The starting design is a nanobody (VHH) directed at profilin-1B from Acanthamoeba castellanii, and modelling gives it no reliable position on that target.

Target sequence: SWQTYVDTNLVGTGAVTQAAILGLDGNTWATSAGFAVTPAQGTTLAGAFNNADAIRAGGFDLAGVHYVTLRADDRSIYGKKGAAGVITVKTSKAILVGVYNEKIQPGTAANVVEKLADYLIGQGF

Starting nanobody: QLQLVESGGGLVQAGGSMRLSCAASRNADILYMGWHRQAPGKQRELVAKILSGTTFYADSVKGRFTISRDNTKNTVYLQMNSLKVEDTAVYYCAAFDFSDFKWYWGQGTQVTVSS

Predicted structure:
């Protein structure tokens, strides 16, 4: 299930502290406890994969946290808040979101979320 | 299919040391290997892990336990020093295989610390 990917395969590895899977419409399919991406935030994020100009200029908000955009293209949008940050990756049908804190290397979080995206794309998602 | 085989458990007196080993049947895309334990009547808890080359320890074992990995043997070790009766548990090796996005667990090895 989508909730299993969030709880067991993302948060459970320790590579991210919070995670969510959104539909391409920006609505949440599954999320970890206490992590709530609003529909407006999800819609903004989903649109940014098609045109990232606004978030490159002004950053973006997820679940009450404002991130400065580090990277944005049609597949991946990474944000930073101090030593913490967020990895978001678009698949054919979904958007994966993983949040890391200062105790986690950003490359570890990115590797895990990007590998899950590769796996899901290979499964037709 | 990844297989994990633990060894090295047994009986040890408090204050003693013991080394656990976990051999994996392959190593390729396994970025997580770690040790969990389950004491009688308690839930399984993380003891130590290596994730993408970074080690993490539960607070209860910091300074006493050391996790290490030998990539040439596809083996992870847990060196347990200054053992306490509270460390008595079944110790399980765990790996997360990023190629199929699945967790794999060993069958566990008993560690008993006597006073």
């Amino acid at each position: 299930s989508w909730q299993t990917y969030v709880d067991t395969n993302l948060v459970g590895t320790g590579a991210v502290t919070q995670a969510a899977i959104l539909g391409l419409d920006g609505n949440t399919w599954a999320t970890s406890a206490g992590f709530a991406v609003t529909p407006a935030q999800g819609t903004t994020l989903a649109g940014a994969f098609n045109n990232a100009d606004a978030i490159r200029a002004g950053g973006f908000d997820l679940a009450g946290v404002h991130y400065v955009t580090l990277r944005a293209d049609d597949r991946s949008i990474y944000g930073k808040k101090g030593a913490a940050g967020v990895i978001t990756v678009k698949t054919s049908k979904a958007i994966l979101v993983g949040v890391y804190n200062e105790k986690i290397q950003p490359g570890t979080a990115a590797n895990v979320v990007e590998k899950l995206a590769d796996y899901l794309i290979g499964q037709g998602f | 299919q990844l297989q994990l085989v633990e060894s090295g458990g047994g009986l040890v007196q408090a204050g003693g040391s013991m080394r656990l080993s976990c051999a994996a049947s392959r190593n390729a895309d396994i970025l997580y290997m770690g040790w969990h334990r389950q004491a009688p009547g308690k839930q399984r808890e993380l003891v130590a892990k290596i994730l993408s080359g970074t080690t993490f320890y539960a607070d209860s074992v910091k300074g006493r336990f050391t996790i290490s990995r030998d990539n040439t043997k596809n083996t992870v070790y847990l060196q347990m020093n200054s053992l306490k009766v509270e460390d008595t548990a079944v110790y399980y090796c765990a790996a997360f295989d990023f190629s199929d996005f699945k967790w794999y667990w060993g069958q566990g090895t008993q560690v008993t610390v006597s006073s």

All structures and binding effects here are computed estimates that have not been checked by experiment. Numbering runs sequentially along each chain, without an antibody scheme. Every replacement is in the nanobody, and each mutant is built on the baseline, the best design so far.

For binding to the target, is the mutant with L51Q in CDR2 and D100A in CDR3 an upgrade or a downgrade? Neither original residue has dependable contacts.

Result: A predicted downgrade, so the starting design remains the baseline. The mutant also lacks a settled pose, leaving no contacts to explain the decline.

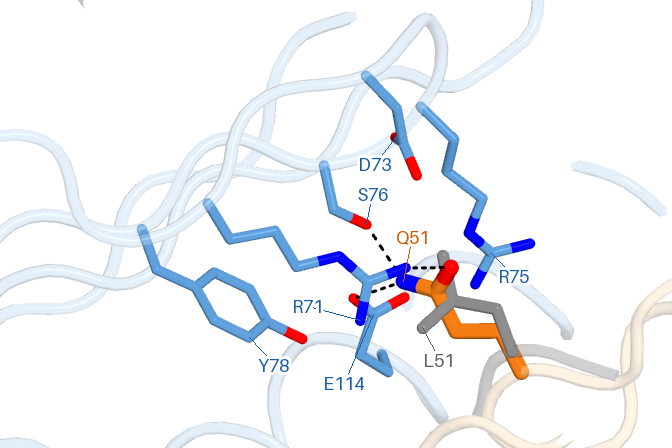
L51Q near target R71, Y78 and E114, with the old binder laid onto the new pose, the old side chain gray, the new one orange and target residues blue. Dashes in these pictures mark polar contacts in a single prediction; only those that persist from model to model count as bonds in the text.

If we introduce F56D in CDR2, where the phenylalanine has no established partner, should we expect the binder to improve?

Result: Yes, improvement is expected, and F56D joins the baseline. The nanobody now takes a defined position, although D56 makes no lasting target contact. The benefit may be indirect, perhaps from removing an exposed hydrophobic ring.

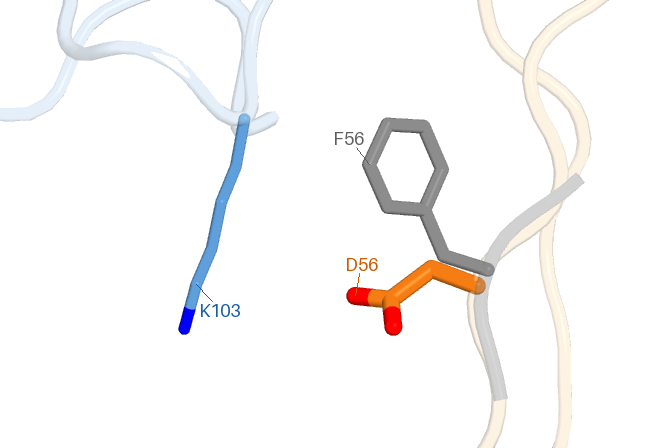
F56D shown with target K103.

Would the L51Y and F98E mutant be predicted to bind less well than the baseline? Binder L51 rests against target G14, A15 and T108, and binder F98 against target T13, V112 and K115.

Result: Yes, much weaker binding is predicted, and both are dropped. The pose becomes uncertain. Tyrosine may crowd a close fit, and glutamate may bury a charge beside target V112, but their effects cannot be separated.

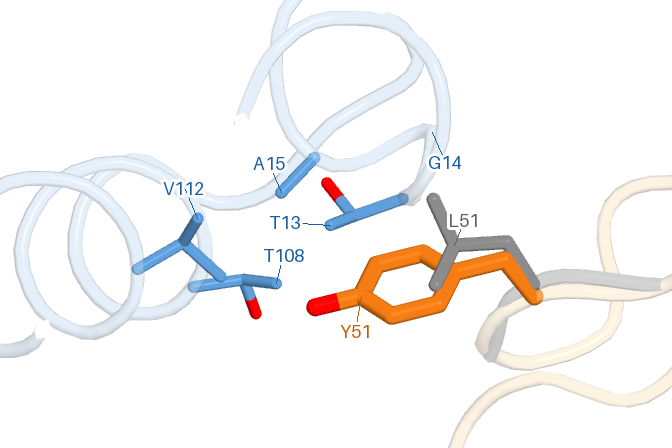
L51Y near target G14, A15 and T108, with the old binder laid onto the new pose.

What's the binding outcome of S52T, at a CDR2 serine that lies against target T108?

Result: No meaningful shift is predicted, so S52 stays. Threonine keeps that contact and adds a hydrogen bond to it. Binder D29 gains a salt bridge to target K115, and binder L51 and F101 reach target T13 and Y5 respectively, while binder Y32 leaves target T13. Extra contacts need not mean a better design.

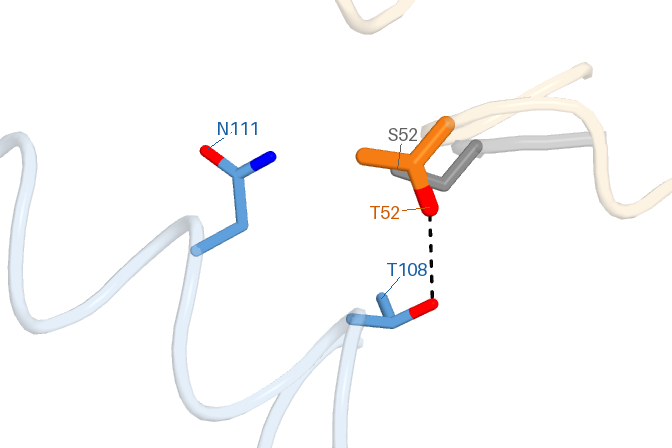
S52T beside target T108 and N111.

What is the expected outcome of S52Q with F101E, relative to the baseline? Binder S52 touches target T108, while F101 in CDR3 lies across target N9, K115, L116 and Y119.

Result: Likely severely impaired, and the pair is discarded. No dependable pose remains. A plausible cause is the exchange of an aromatic ring for a charge on a largely nonpolar patch, though this mutant alone cannot assign blame.

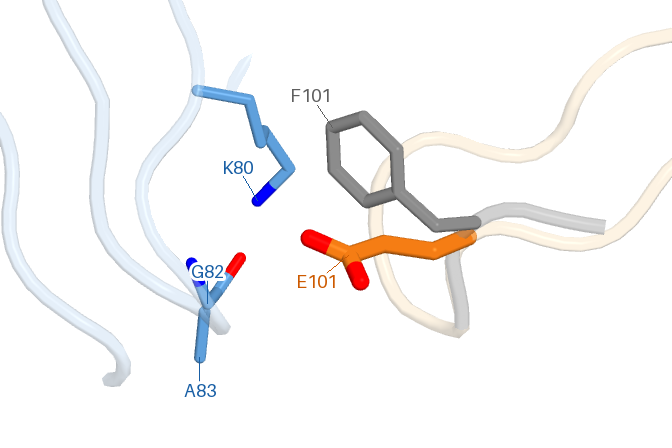
F101E near target K80, G82 and A83, with the old binder laid onto the new pose.

Is L31Y an upgrade? This CDR1 leucine leans on target K115.

Result: No, more of a predicted sidegrade, and L31 stays. Tyrosine instead meets target A15 and V112 and hydrogen-bonds to the backbone of target T108. Binder F98 gains target N111, while binder Y32 loses target T13. The gains and losses appear to balance.

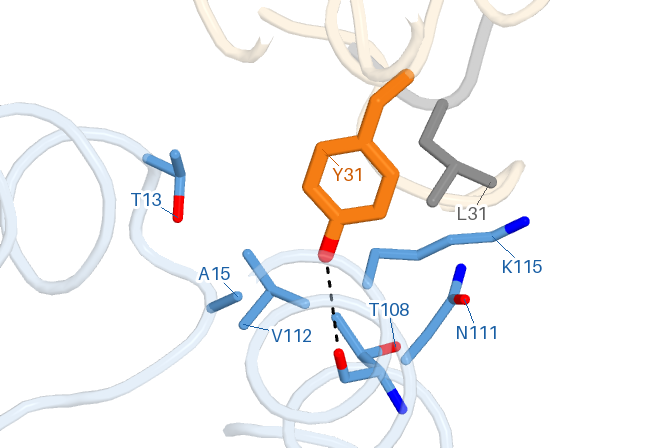
L31Y among target A15, T108, V112 and K115.

For binding to the target, is S52Q alone an upgrade or a downgrade? The serine's only partner is target T108.

Result: A slight predicted upgrade, and S52Q is carried forward. Glutamine still touches target T108, and its longer side chain reaches target N111 with a hydrogen bond. Binder D29 also pairs with target K115, although that salt bridge brings no net gain with S52T. The amide's reach may supply the small advantage.

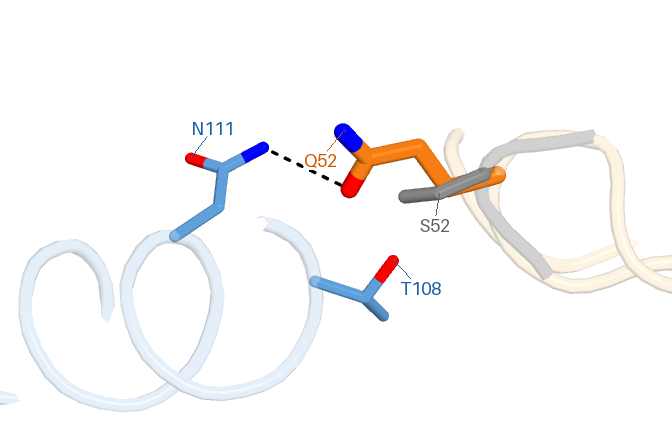
S52Q beside target T108 and N111.

If we introduce D56S and F98L, should we expect the binder to improve? Binder D56 has no consistent partner, and binder F98 sits against target V112 and K115.

Result: Yes, a large improvement is expected, and both enter the baseline. S56 likewise has no regular contact, and L98 keeps the same partners. Binder L31 moves from target K115 to T13 and V112, and binder F101 gains target Y5. The smaller leucine may let the loops settle better against the helices, but neither replacement is tested alone.

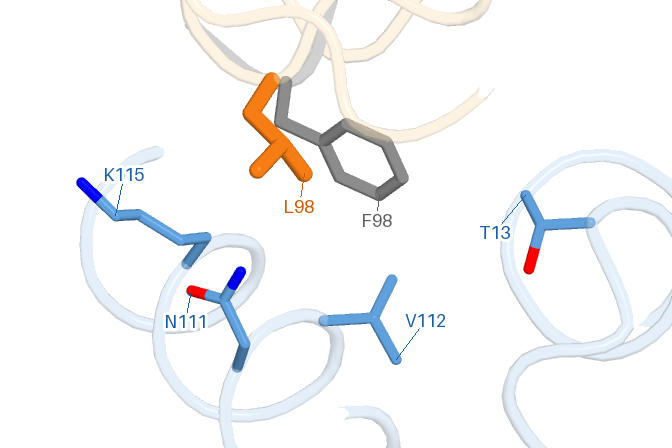
F98L among target T13, N111, V112 and K115.

Would the Q52G mutant be expected to bind less well than the baseline? The glutamine touches target T108 and N111, hydrogen-bonding to the latter.

Result: No, comparable binding is expected, and Q52 stays. Glycine only grazes target T108 and gives up the hydrogen bond, which suggests that this bond contributes little to the present baseline.

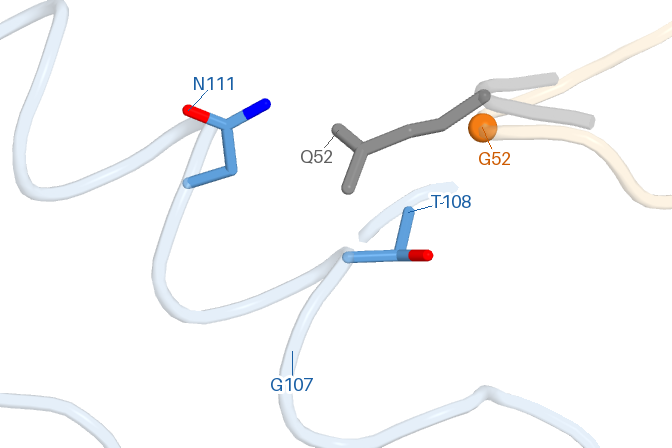
Q52G beside target G107, T108 and N111.

What's the binding outcome of L31T with D100F? Binder L31 covers target T13 and V112, while binder D100 just brushes target Y119.

Result: A large predicted reduction, so neither is kept. The nanobody can no longer be placed reliably. Threonine may cover the nonpolar surface poorly, or the new ring may disturb CDR3; either or both could be responsible.

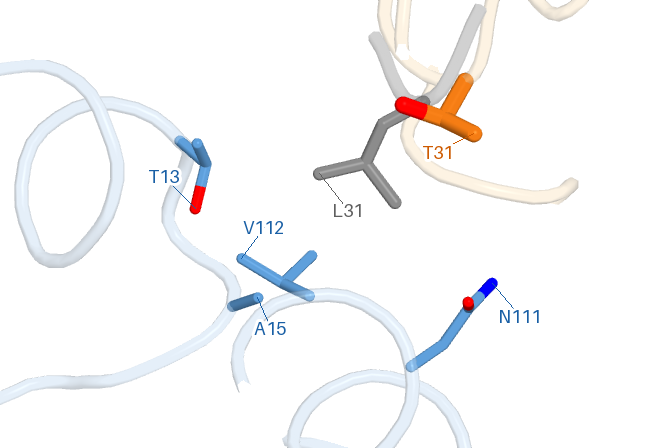
L31T with target T13, A15, N111 and V112.

What is the expected outcome of F101M relative to the baseline? The ring nestles among target Y5, N9, L10, V112, K115, L116 and Y119, and the residue's backbone hydrogen-bonds to target N9.

Result: Likely impaired, and F101 stays. Methionine preserves the hydrogen bond and the contacts with target N9, L116 and Y119, but loses the rest. Hydrophobicity alone seems insufficient: a slender, flexible chain fills this space between helices less fully than a broad ring.

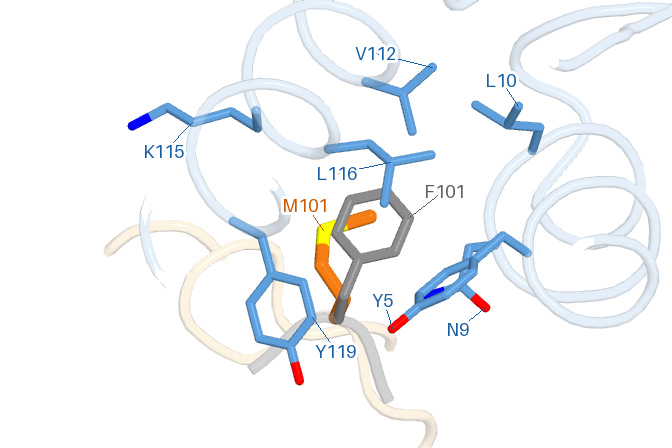
F101M among target Y5, N9, L10, L116 and Y119.

Is A28S with S99D an upgrade? A28 in CDR1 has no regular target contact, and S99 in CDR3 only skims target Y119.

Result: No, a predicted sidegrade, and the baseline holds. S28 remains without a partner, and D99 lightly touches target K115. Binder Q52 loses its packing against target N111, and binder F101 loses both its contact with target L10 and its hydrogen bond to target N9, apparently at little net cost.

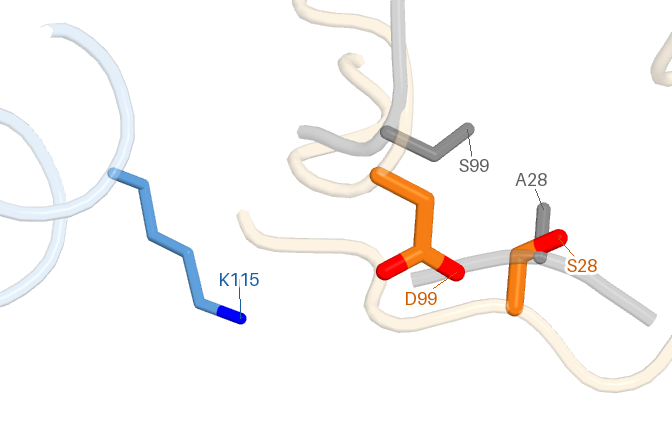
S99D and A28S shown with target K115.

For binding to the target, is L31H an upgrade or a downgrade? The leucine lies on target T13 and V112.

Result: A large predicted downgrade, so L31 is retained. Histidine touches the same residues, but binder Q52 loses its hydrogen bond to target N111 and binder F101 leaves target V112. These changes hardly explain so steep a decline. Since tyrosine is tolerated on an earlier baseline, histidine's greater polarity is a likelier cause than its ring.

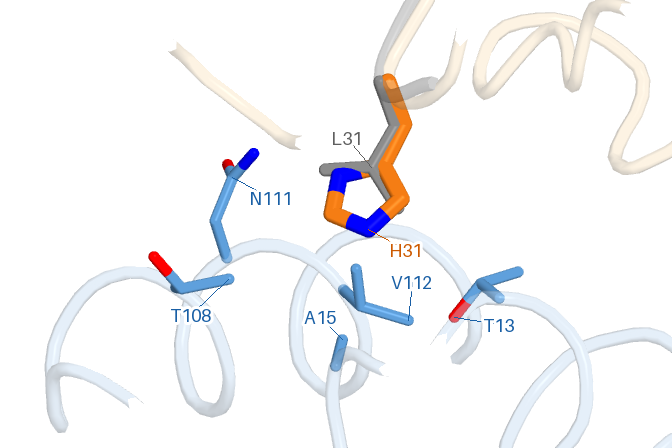
L31H among target T13, A15, N111 and V112.

If we introduce Q52S, replacing the glutamine that contacts target T108 and N111, should we expect the binder to improve?

Result: No, expect no meaningful change; Q52 stays. Serine holds on to target T108 alone. Together with the glycine mutant, this suggests that small residues fit well and that glutamine's earlier advantage is marginal.

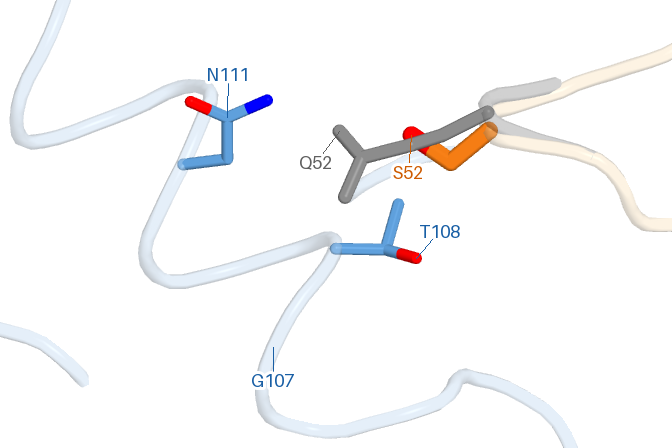
Q52S beside target G107, T108 and N111.

Would the I30F and Q52T mutant be predicted to bind less well than the baseline? I30 in CDR1 has no persistent partner, while binder Q52 meets target T108 and N111.

Result: Yes, weaker binding is predicted, and both are set aside. F30 finds no partner either, T52 keeps only target T108, and binder F101 loses target L10. Threonine's earlier tolerance hints that the bulkier F30 disturbs CDR1, though this is not isolated.

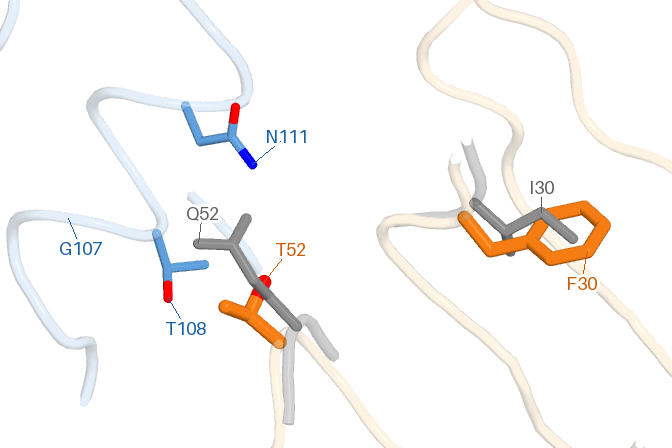
Q52T and I30F shown with target G107, T108 and N111.

What's the binding outcome of Q52I? The glutamine rests on target T108 and hydrogen-bonds to target N111.

Result: A large predicted reduction, leaving the baseline unchanged. Isoleucine retains target T108, but neighbouring binder L51 loses target A15 and T108. Glycine and serine forgo the hydrogen bond harmlessly, so the likelier problem is a branched hydrophobic chain, larger than threonine, displacing L51.

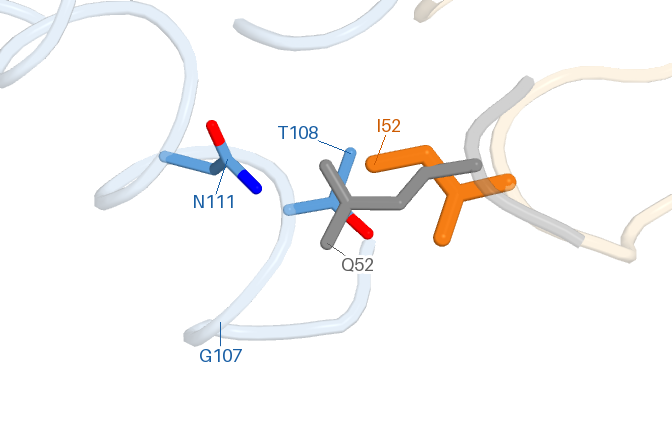
Q52I beside target G107, T108 and N111.

What is the expected outcome of Q52L with T54I, relative to the baseline? Binder Q52 engages target T108 and N111, and T54 in CDR2 grazes target Q105.

Result: Likely greatly impaired, and neither is adopted. L52 touches target N111, while I54 skims target Q105 and T108. Binder K49, D100 and W103 gain hydrogen bonds to target T13, Y119 and N9 respectively. However, binder D29 loses its salt bridge, and binder L31 and L51 lose target T13 and G14 respectively. The more hydrophobic CDR2 may shift the whole interface into a poorer fit.

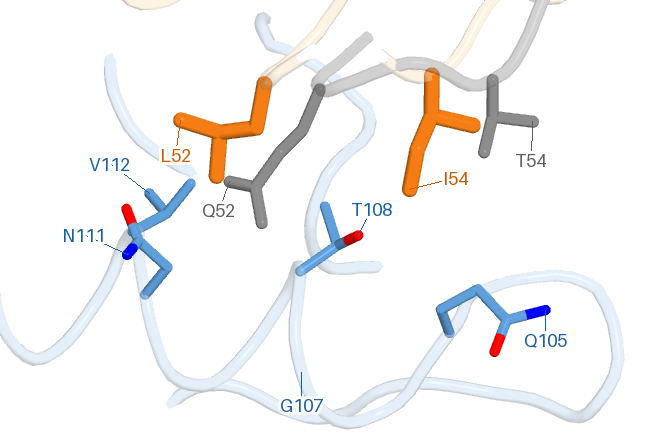
Q52L and T54I near target Q105, T108 and N111.

Is T55P with S99D an upgrade? T55 in CDR2 has no stable target contact, and binder S99 lightly touches target Y119.

Result: Yes, a slight predicted upgrade, and both join the baseline. P55 has no partner either, and D99 still only brushes target Y119, so contacts do not explain the gain. Proline might stiffen CDR2, but its effect is not tested separately.

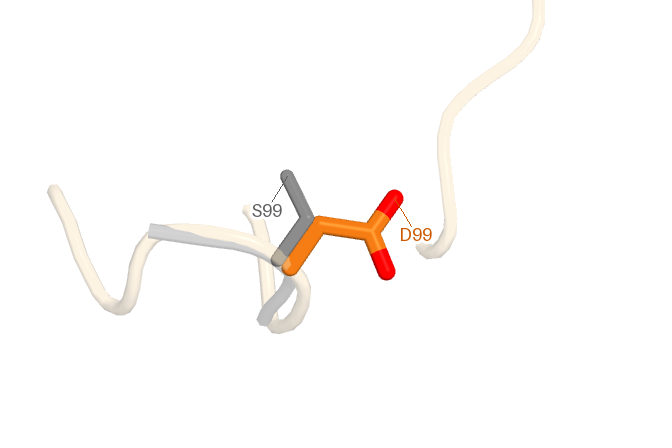
S99D, with no target residue close enough to be drawn.

For binding to the target, is Q52E with F101L an upgrade or a downgrade? Binder Q52 contacts target T108 and N111, and binder F101 spans target Y5, N9, L10, V112, K115, L116 and Y119.

Result: A large predicted downgrade, and both are rejected. E52 hydrogen-bonds to target T108 and N111. L101 keeps the backbone bond to target N9 but packs only against target K115, L116 and Y119. Binder D29 loses its salt bridge, and binder L98 loses target V112. As with methionine, losing the ring probably leaves the site underfilled, though the new charge may also contribute.

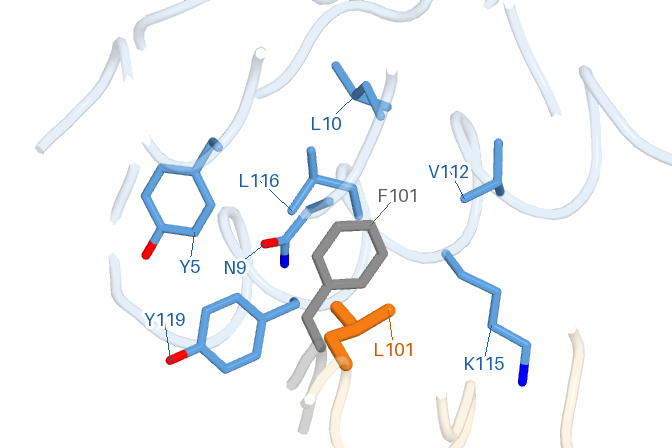
F101L among target Y5, N9, K115, L116 and Y119.

The best design overall carries S52Q, T55P, F56S, F98L and S99D. It has a confidently modelled interface and is predicted to bind far better than the start.

Final nanobody: QLQLVESGGGLVQAGGSMRLSCAASRNADILYMGWHRQAPGKQRELVAKILQGTPSYADSVKGRFTISRDNTKNTVYLQMNSLKVEDTAVYYCAAFDLDDFKWYWGQGTQVTVSS

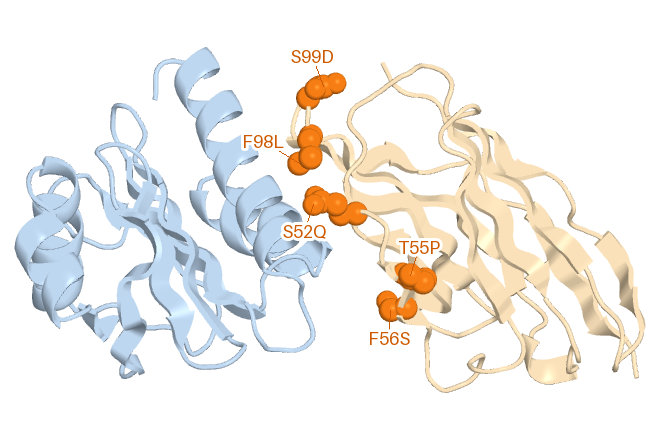
The whole final complex, with the target pale blue, the binder pale orange and side chains that differ from the start as orange spheres.

The predictions favor a binder that lays hydrophobic side chains across the target's helical stretches from Y5 to T13 and from G107 to Y119. Binder position 101 is best served by phenylalanine, which spans both. Leucine suits binder positions 31 and 98, around target V112, and position 51, against target G14, A15 and T108. Binder Y32, F96 and W103 gather around target T13, and binder D29 pairs with target K115, though none of these is varied.

At the edge, the predictions favor glutamine or a small residue at binder position 52 and a small polar residue at 56, with a slight gain from P55 and D99 together. They argue against methionine at 101, histidine at 31 and isoleucine at 52. Paired replacements also cast doubt on glutamate at 98 or 101, leucine at 52 or 101, threonine at 31, and changes to L51 or D100. Overall, preserving the nonpolar fit appears to matter more than adding hydrogen bonds.